# A nanobody against an iron-sulfur cluster assembly protein

The target is an iron-sulfur cluster assembly accessory protein from Alphaproteobacteria. Its site is a largely hydrophobic stretch of strands, bordered by a helix and loops. All structures and outcomes here are model predictions, and experiments might show otherwise.

Target sequence: MINLTETASNAIRSSLVEAPDSVQGIRIMVETGGCAGLKYMMALAIEPEAGDAVVEENGFKVFVEENSIPLLKGTKIDFVTSLEESGFTFDNPNAGSKCSCGKSFN

Starting binder, a 118-residue nanobody: QVKLEESGGGLVQAGGSLRLSCAASGSSFPFDKMGWFRQAPGKEREFVADIWISVGETYYADSVKGRFTIYRDNYKNTVYLQMNSLKPEDTAVYYCNAWSLLTQRDYWGQGTQVTVSS

This is the structural model for those sequences.
């Protein structure tokens, strides 16, 4: 499905410590938009929506929007902190091309 | 470019009310938390209230509990701060703040002045 690195998982857990207890994890989807035509969306979520895939992680859940599953299959999500780049990165084997920001693909 | 625009500030007599608005634009991603901070002259910026967008849960500084109410519109791109029973000590510049999981960043508005006269 998708693969979160330890650093990505730690960043999510840190965010969940400050969030309300009702938040179970994150929801990930792909939408049209961005510089390459498709973009990754990630947000805190209370519960899955109808049709979401549910992935159990250590300390939280990941909900993947049903129509996004084929586009996200095999994606590695990492978290980086550097002077030049900070935030979540997506290494997606299904992407034909991507913008330099790493958050949009074709 | 993310832009947070505050409005609704002004001059009001003690005991009066104001409603602040913060409209978010220029983001291609949702915000997970939005809220308000304020800064009086010579003081540090302090938390006033926030709301967790997807959950609807709200949190308030002790100094404003029972007098201020934060809420969002149906489309979740605008938050409001209803300020009732205003006191001179509420005088400050009020800043809108938003936070996003995806970017891991806080975003700030330019602020709106609230002045409460005795």
């Amino acid at each position: 499905m998708i693969n979160l690195t330890e650093t990505a998982s730690n960043a999510i857990r840190s965010s969940l410590v400050e969030a309300p207890d009702s938040v179970q994890g994150i929801r990930i989807m792909v939408e049209t938009g961005g510089c390459a035509g498709l973009k990754y969306m990630m947000a805190l979520a209370i519960e899955p929506e109808a049709g979401d895939a549910v992935v159990e992680e250590n300390g939280f859940k990941v909900f993947v929007e049903e129509n996004s599953i084929p586009l996200l299959k095999g994606t590695k999500i990492d978290f980086v902190t550097s002077l030049e780049e900070s935030g979540f990165t997506f290494d997606n084997p299904n992407a034909g091309s991507k913008c330099s920001c790493g958050k949009s693909f074709n | 470019q993310v832009k947070l625009e505050e409005s609704g500030g002004g001059l009001v007599q003690a005991g009066g009310s104001l409603r602040l608005s913060c409209a978010a634009s220029g983001s291609s991603f949702p915000f997970d938390k939005m809220g308000w901070f304020r800064q009086a002259p010579g003081k540090e910026r302090e938390f006033v209230a926030d709301i967790w967008i997807s959950v609807g849960e709200t949190y308030y500084a002790d100094s404003v509990k029972g007098r201020f109410t934060i809420y969002r519109d149906n489309y979740k791109n605008t938050v409001y701060l209803q300020m009732n029973s205003l006191k001179p000590e509420d005088t400050a510049v009020y800043y809108c703040n938003a936070w996003s999981l995806l970017t891991q960043r806080d975003y700030w508005g330019q602020g709106t002045q609230v002045t409460v006269s005795s």

Numbering runs sequentially along each chain, without an antibody scheme. Edits always name binder residues, and each candidate is built on and compared with the working design, the best so far.

## The strands and the neighboring loop

The first candidate is p.Ser28Asp/p.Leu101Ile. Ser28 in CDR1 makes a backbone hydrogen bond to target Lys39, while Leu101 in CDR3 rests on target Ile26, Met42, Ala43 and Leu44. The pair is predicted to make the nanobody bind better, and it becomes the working design. Asp28 keeps the hydrogen bond and adds packing and a salt bridge with Lys39; Ile101 trades target Ile26 for Ser15. Charge pairing may explain the gain, though neither edit is tested alone.

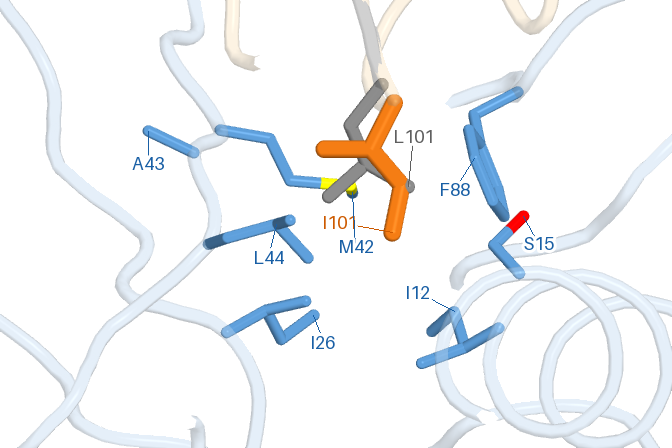
The p.Leu101Ile edit near target Ser15, Ile26, Met42 and Leu44, with the old side chain gray, the new one orange and target residues blue. The close-ups each come from a single predicted structure, whose polar contacts are dashed; the text follows the consensus of the predictions, so the two can differ.

Next comes p.Trp52Tyr/p.Val55Trp/p.Ile101Leu. In CDR2, Trp52 touches target Glu18, Ala19, Pro20 and Leu44, and Val55 touches Pro20 and Ile46; Ile101 meets target Ser15 and residues 42 to 44. With these edits applied, binding is expected to strengthen, and all three are carried forward. Tyr52 keeps only Pro20, but Trp55 spans target Val23, Leu44 and Ile46, and Leu101 regains Ile26. The broad indole plausibly covers this hydrophobic patch better than valine.

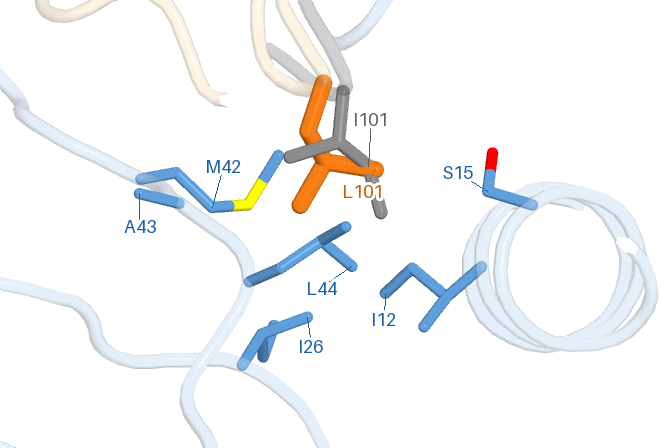
The p.Ile101Leu edit among target Ser15, Ile26, Met42, Ala43 and Leu44.

In p.Asp28Met/p.Trp55Ile, the binder replaces the aspartate bonded to target Lys39 and the tryptophan on Val23, Leu44 and Ile46. The predicted outcome for engagement is a large loss. Met28 meets target Gly34 instead, and Ile55 reaches only Ile46, so hydrophobicity alone seems insufficient at these positions.

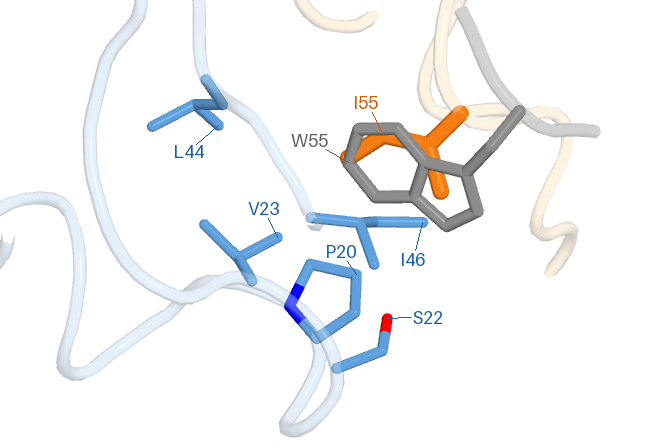
The p.Trp55Ile edit beside target Val23, Leu44 and Ile46.

The candidate p.Tyr52Leu/p.Trp99Arg alters Tyr52, which lies on target Pro20, and Trp99, which lies on target Ser15 and Leu44. The computed verdict is strongly detrimental. No reliable binding arrangement emerges, leaving no contacts to interpret. Losing two aromatic rings and putting a charge near Leu44 are possible causes.

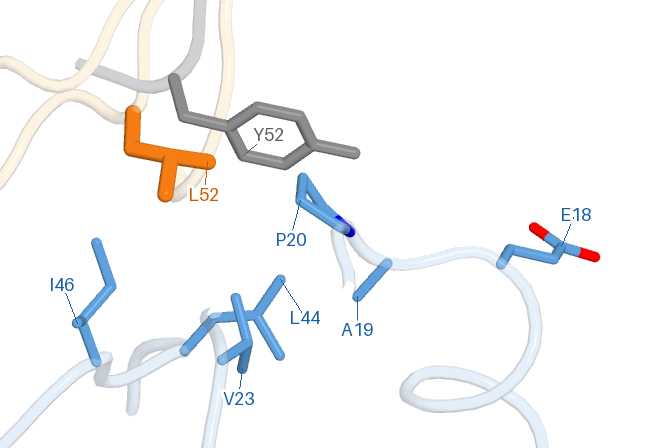
The p.Tyr52Leu edit near target Glu18, Ala19, Pro20 and Leu44.

## CDR2 and the rim of the site

With p.Trp55Leu/p.Glu57Gln, the tryptophan on the target's Val23 patch changes along with Glu57, which touches target Pro20 and hydrogen-bonds to Ser22. The prediction is a heavy loss. Leu55 contacts Pro20 and Ile46 but misses Val23 and Leu44, and Gln57 retains only Pro20. Both the reduced cover and the missing bond may matter.

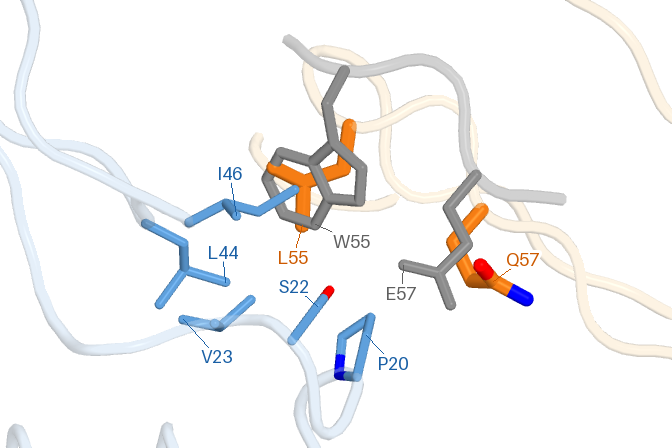
The p.Trp55Leu/p.Glu57Gln edits with target Pro20, Ser22, Val23 and Ile46.

The pair p.Pro30Arg/p.Trp55Val changes Pro30, which sits against target Met41, and again the tryptophan over Val23, Leu44 and Ile46. After these edits, the binder is predicted to bind much more loosely. Arg30 keeps Met41 and forms a salt bridge with target Glu31, but Val55 reaches just Pro20 and Ile46. Binder Trp99 also leaves target Leu44, suggesting that the large ring at 55 helps seat other residues.

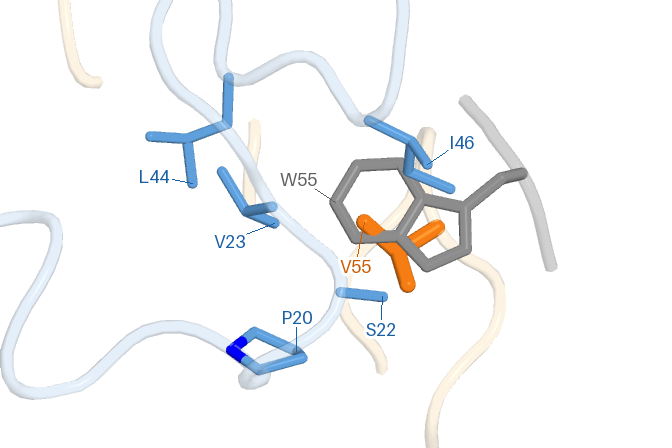
The p.Trp55Val edit near target Pro20, Val23, Leu44 and Ile46.

In p.Trp55Leu/p.Glu57Tyr, the same tryptophan is replaced together with the glutamate at target Pro20 and Ser22. This is predicted to make the nanobody bind far worse. Tyr57 preserves both contacts and adds target Ile46, the only residue Leu55 touches. A neighboring ring apparently cannot replace the cover that Trp55 gives Val23 and Leu44.

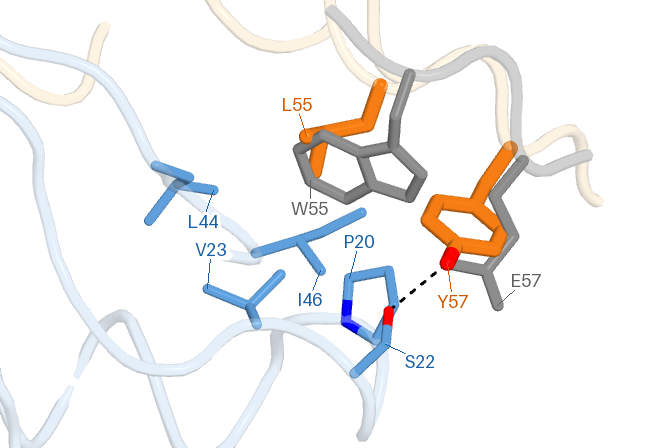
The p.Trp55Leu/p.Glu57Tyr edits around target Pro20, Ser22, Leu44 and Ile46.

## CDR1 and CDR3 along the strands

The candidate p.Asp28Phe/p.Asp32Asn removes two acids. Asp28 is bonded to target Lys39, while Asp32 touches target Ala43 and Leu44 and hydrogen-bonds to the Leu44 backbone. With both edits applied, binding is expected to weaken sharply. Phe28 only grazes Lys39, and Asn32 keeps its hydrogen bond but loses the packing. Either charge may be important, as the pair cannot separate them.

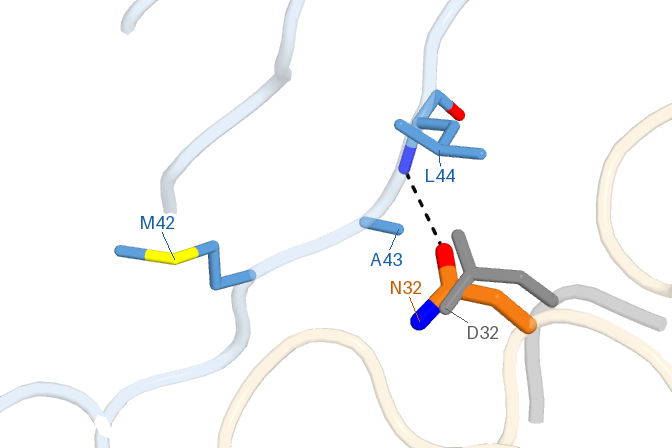
The p.Asp32Asn edit beside target Met42, Ala43 and Leu44.

Three edits come together in p.Trp55Val/p.Leu101Asp/p.Leu102Asp. Trp55 covers the target's Val23 patch, Leu101 lies on target Ile26 and residues 42 to 44, and Leu102 meets target Met42, Phe90 and Lys103. The modelled outcome is a large loss, and the binder finds no dependable placement. Burying two carboxylates against mostly nonpolar side chains is probably costly, on top of losing the tryptophan.

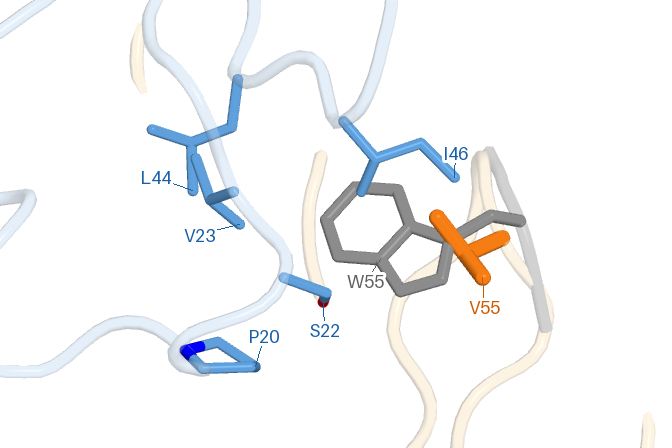
The p.Trp55Val edit, overlaid on the earlier design's pose, near target Val23, Leu44 and Ile46.

Next is p.Pro30Arg/p.Gln104Ser. Pro30 rests on target Met41, and Gln104 hydrogen-bonds to target Ser15 and touches Phe79 and Phe88. The computed verdict is beneficial, and this becomes the working design. Arg30 pairs with target Glu31 while keeping Met41, and Ser104 touches only Phe79. Binder Leu101 shifts from target Leu44 to Phe88, and Leu102 leaves Met42 but gains a backbone-to-backbone hydrogen bond with Phe88. The salt bridge may help, and the smaller serine may let CDR3 settle. Arg30's earlier setback therefore probably owes much to the accompanying Val55.

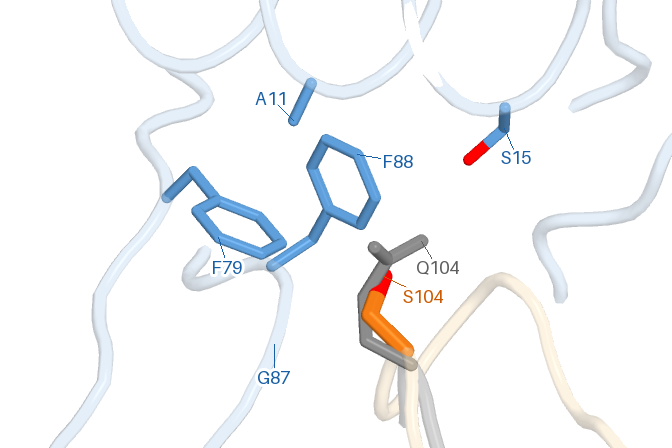
The p.Gln104Ser edit near target Ser15, Phe79 and Phe88.

The candidate p.Asp28Gln/p.Arg30Ala/p.Trp99Val replaces the binder's salt-bridge partners for target Lys39 and Glu31, plus the ring on target Ser15 and Leu44. The prediction is a steep loss. Gln28 merely brushes target Gly34, Cys35, Lys39 and Cys101, Ala30 hardly reaches Met41, and Val99 has no lasting contact. Losing two charge pairs and an aromatic surface together likely explains the drop.

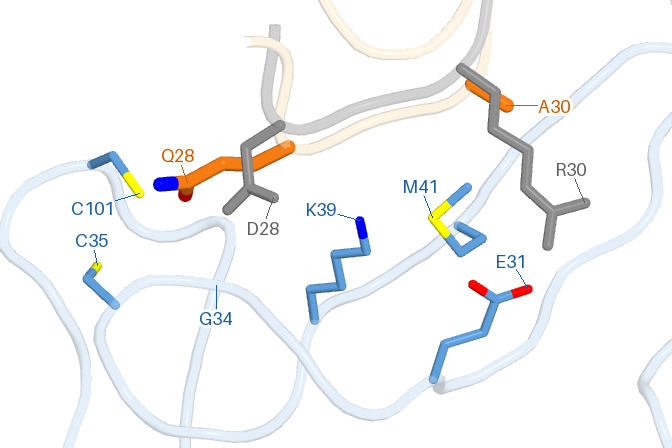
The p.Asp28Gln/p.Arg30Ala edits near target Glu31, Lys39 and Met41.

In p.Arg30Ile/p.Leu102Trp, the outgoing arginine contacts target Glu31 and Met41, and the outgoing leucine touches Phe90 and Lys103 and bonds to the Phe88 backbone. After these edits, the binder is predicted to bind more loosely. Ile30 touches target Met41 and Ala43, while Trp102 keeps the leucine's contacts and adds Tyr40, Met41 and Met42. The extra packing may not repay the lost Glu31 salt bridge, or the tryptophan may fit poorly.

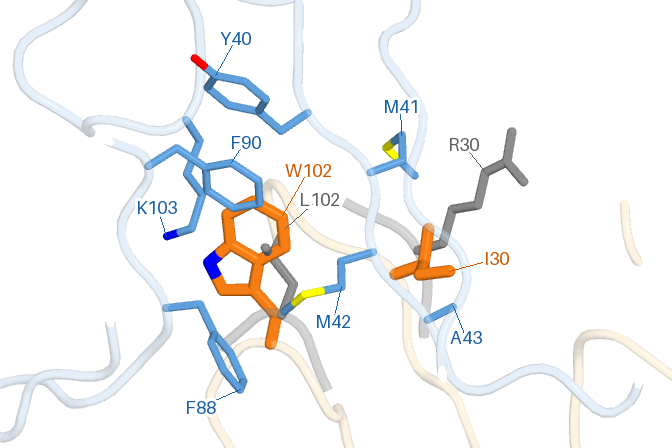
The p.Arg30Ile/p.Leu102Trp edits among target Tyr40, Met41, Met42, Phe90 and Lys103.

## Target Lys39 and the hydrophobic surface

The pair p.Asp28Ser/p.Tyr52Ser alters the salt bridge to target Lys39 and the ring on target Pro20. It is predicted to make the nanobody bind far worse. Ser28 offers Lys39 only a backbone hydrogen bond, Ser52 makes no stable contact, and binder Trp99 loses target Ser15 and Leu44. The ring at 52 may support its neighbors as well as covering Pro20.

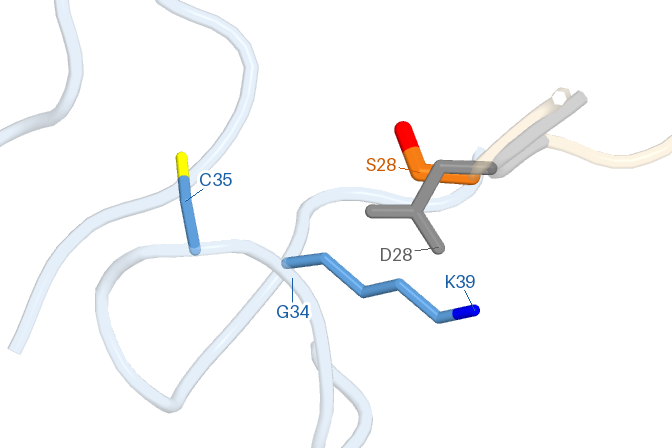
The p.Asp28Ser edit near target Gly34, Cys35 and Lys39.

With p.Asp28Ser/p.Ser104Gln, two starting residues return, replacing the aspartate paired with target Lys39 and the serine on target Phe79. Binding is expected to weaken. Gln104 recovers target Ser15 and Phe88, but Ser28 again has only its backbone bond. Those recovered contacts may be worth less than the salt bridge.

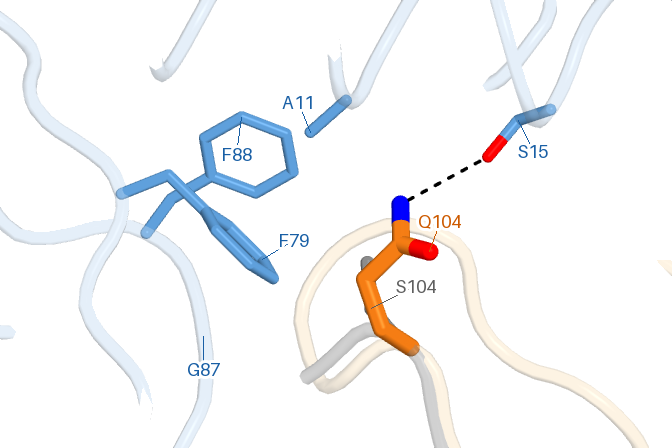
The p.Ser104Gln edit beside target Ser15, Phe79 and Phe88.

The candidate p.Asp28Ser/p.Trp55Val also restores starting residues, at the target's Lys39 and its Val23, Leu44 and Ile46 patch. The predicted outcome is a loss. Ser28 forms no salt bridge, Val55 touches Pro20 and Ile46, and binder Trp99 slips off target Leu44. Binder Tyr52 gains target Glu18 and Ala19, apparently without compensating.

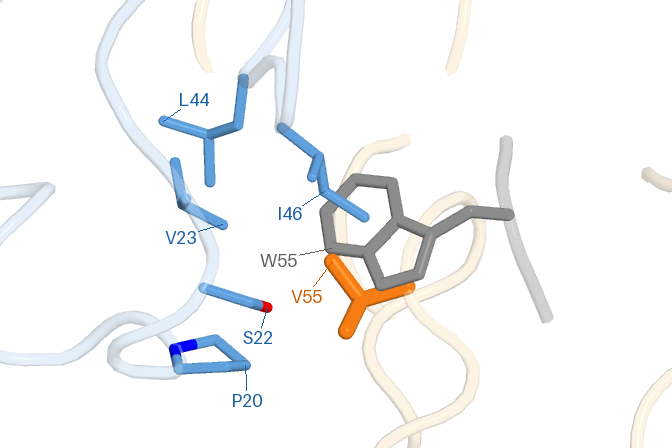
The p.Trp55Val edit with target Pro20, Val23, Leu44 and Ile46.

In p.Tyr52Ile/p.Leu101Lys, the edits fall on the tyrosine against target Pro20 and the leucine on target Ile26, Met42, Ala43 and Phe88. The computed verdict is strongly detrimental, and no trustworthy complex emerges. Lysine, like aspartate before it, probably suits this nonpolar surface poorly, although the missing ring at 52 could also be responsible.

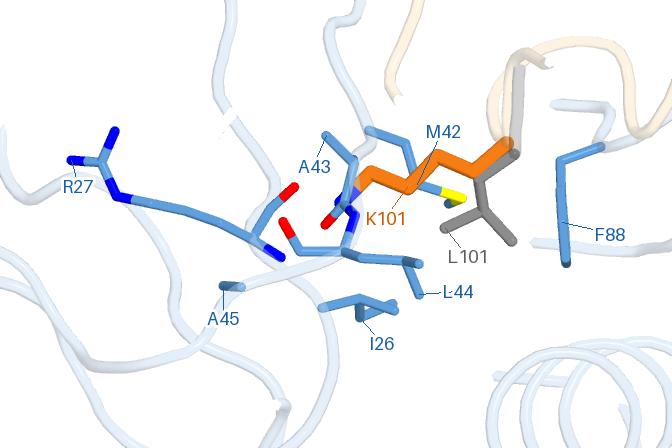
The p.Leu101Lys edit, overlaid on the earlier design's pose, near target Ile26, Met42, Ala43 and Phe88.

## What the target wants

The best design overall carries p.Ser28Asp/p.Pro30Arg/p.Trp52Tyr/p.Val55Trp/p.Gln104Ser. It is predicted to bind far better than the starting nanobody, with a confidently modelled interface.

Final sequence: QVKLEESGGGLVQAGGSLRLSCAASGSDFRFDKMGWFRQAPGKEREFVADIYISWGETYYADSVKGRFTIYRDNYKNTVYLQMNSLKPEDTAVYYCNAWSLLTSRDYWGQGTQVTVSS

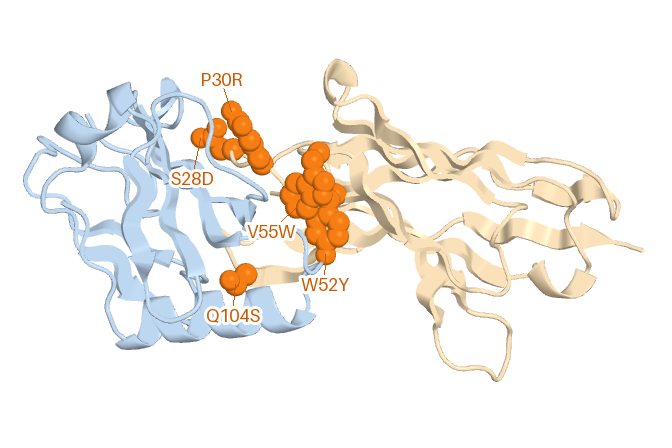
The whole final complex, with the target pale blue, the binder pale orange and side chains that differ from the start as orange spheres.

The predictions favor complementary charges in CDR1: Asp28 for target Lys39 and Arg30 for target Glu31, with Asp32 bonded to the target's Leu44 backbone. In CDR2 they favor an aromatic ring at 52 over target Pro20, tryptophan at 55 across target Val23, Leu44 and Ile46, and Glu57 beside target Ser22. In CDR3 they favor Trp99 on target Ser15 and Leu44, aliphatic residues at 101 and 102 against the strands, and a small serine at 104 by target Phe79.

They disfavor smaller side chains at 55, nonaromatic ones at 52, charges at 99, 101 or 102, and giving up either salt bridge. Because every candidate combines edits, these preferences are inferences, best supported where they recur, as for Trp55 and Asp28.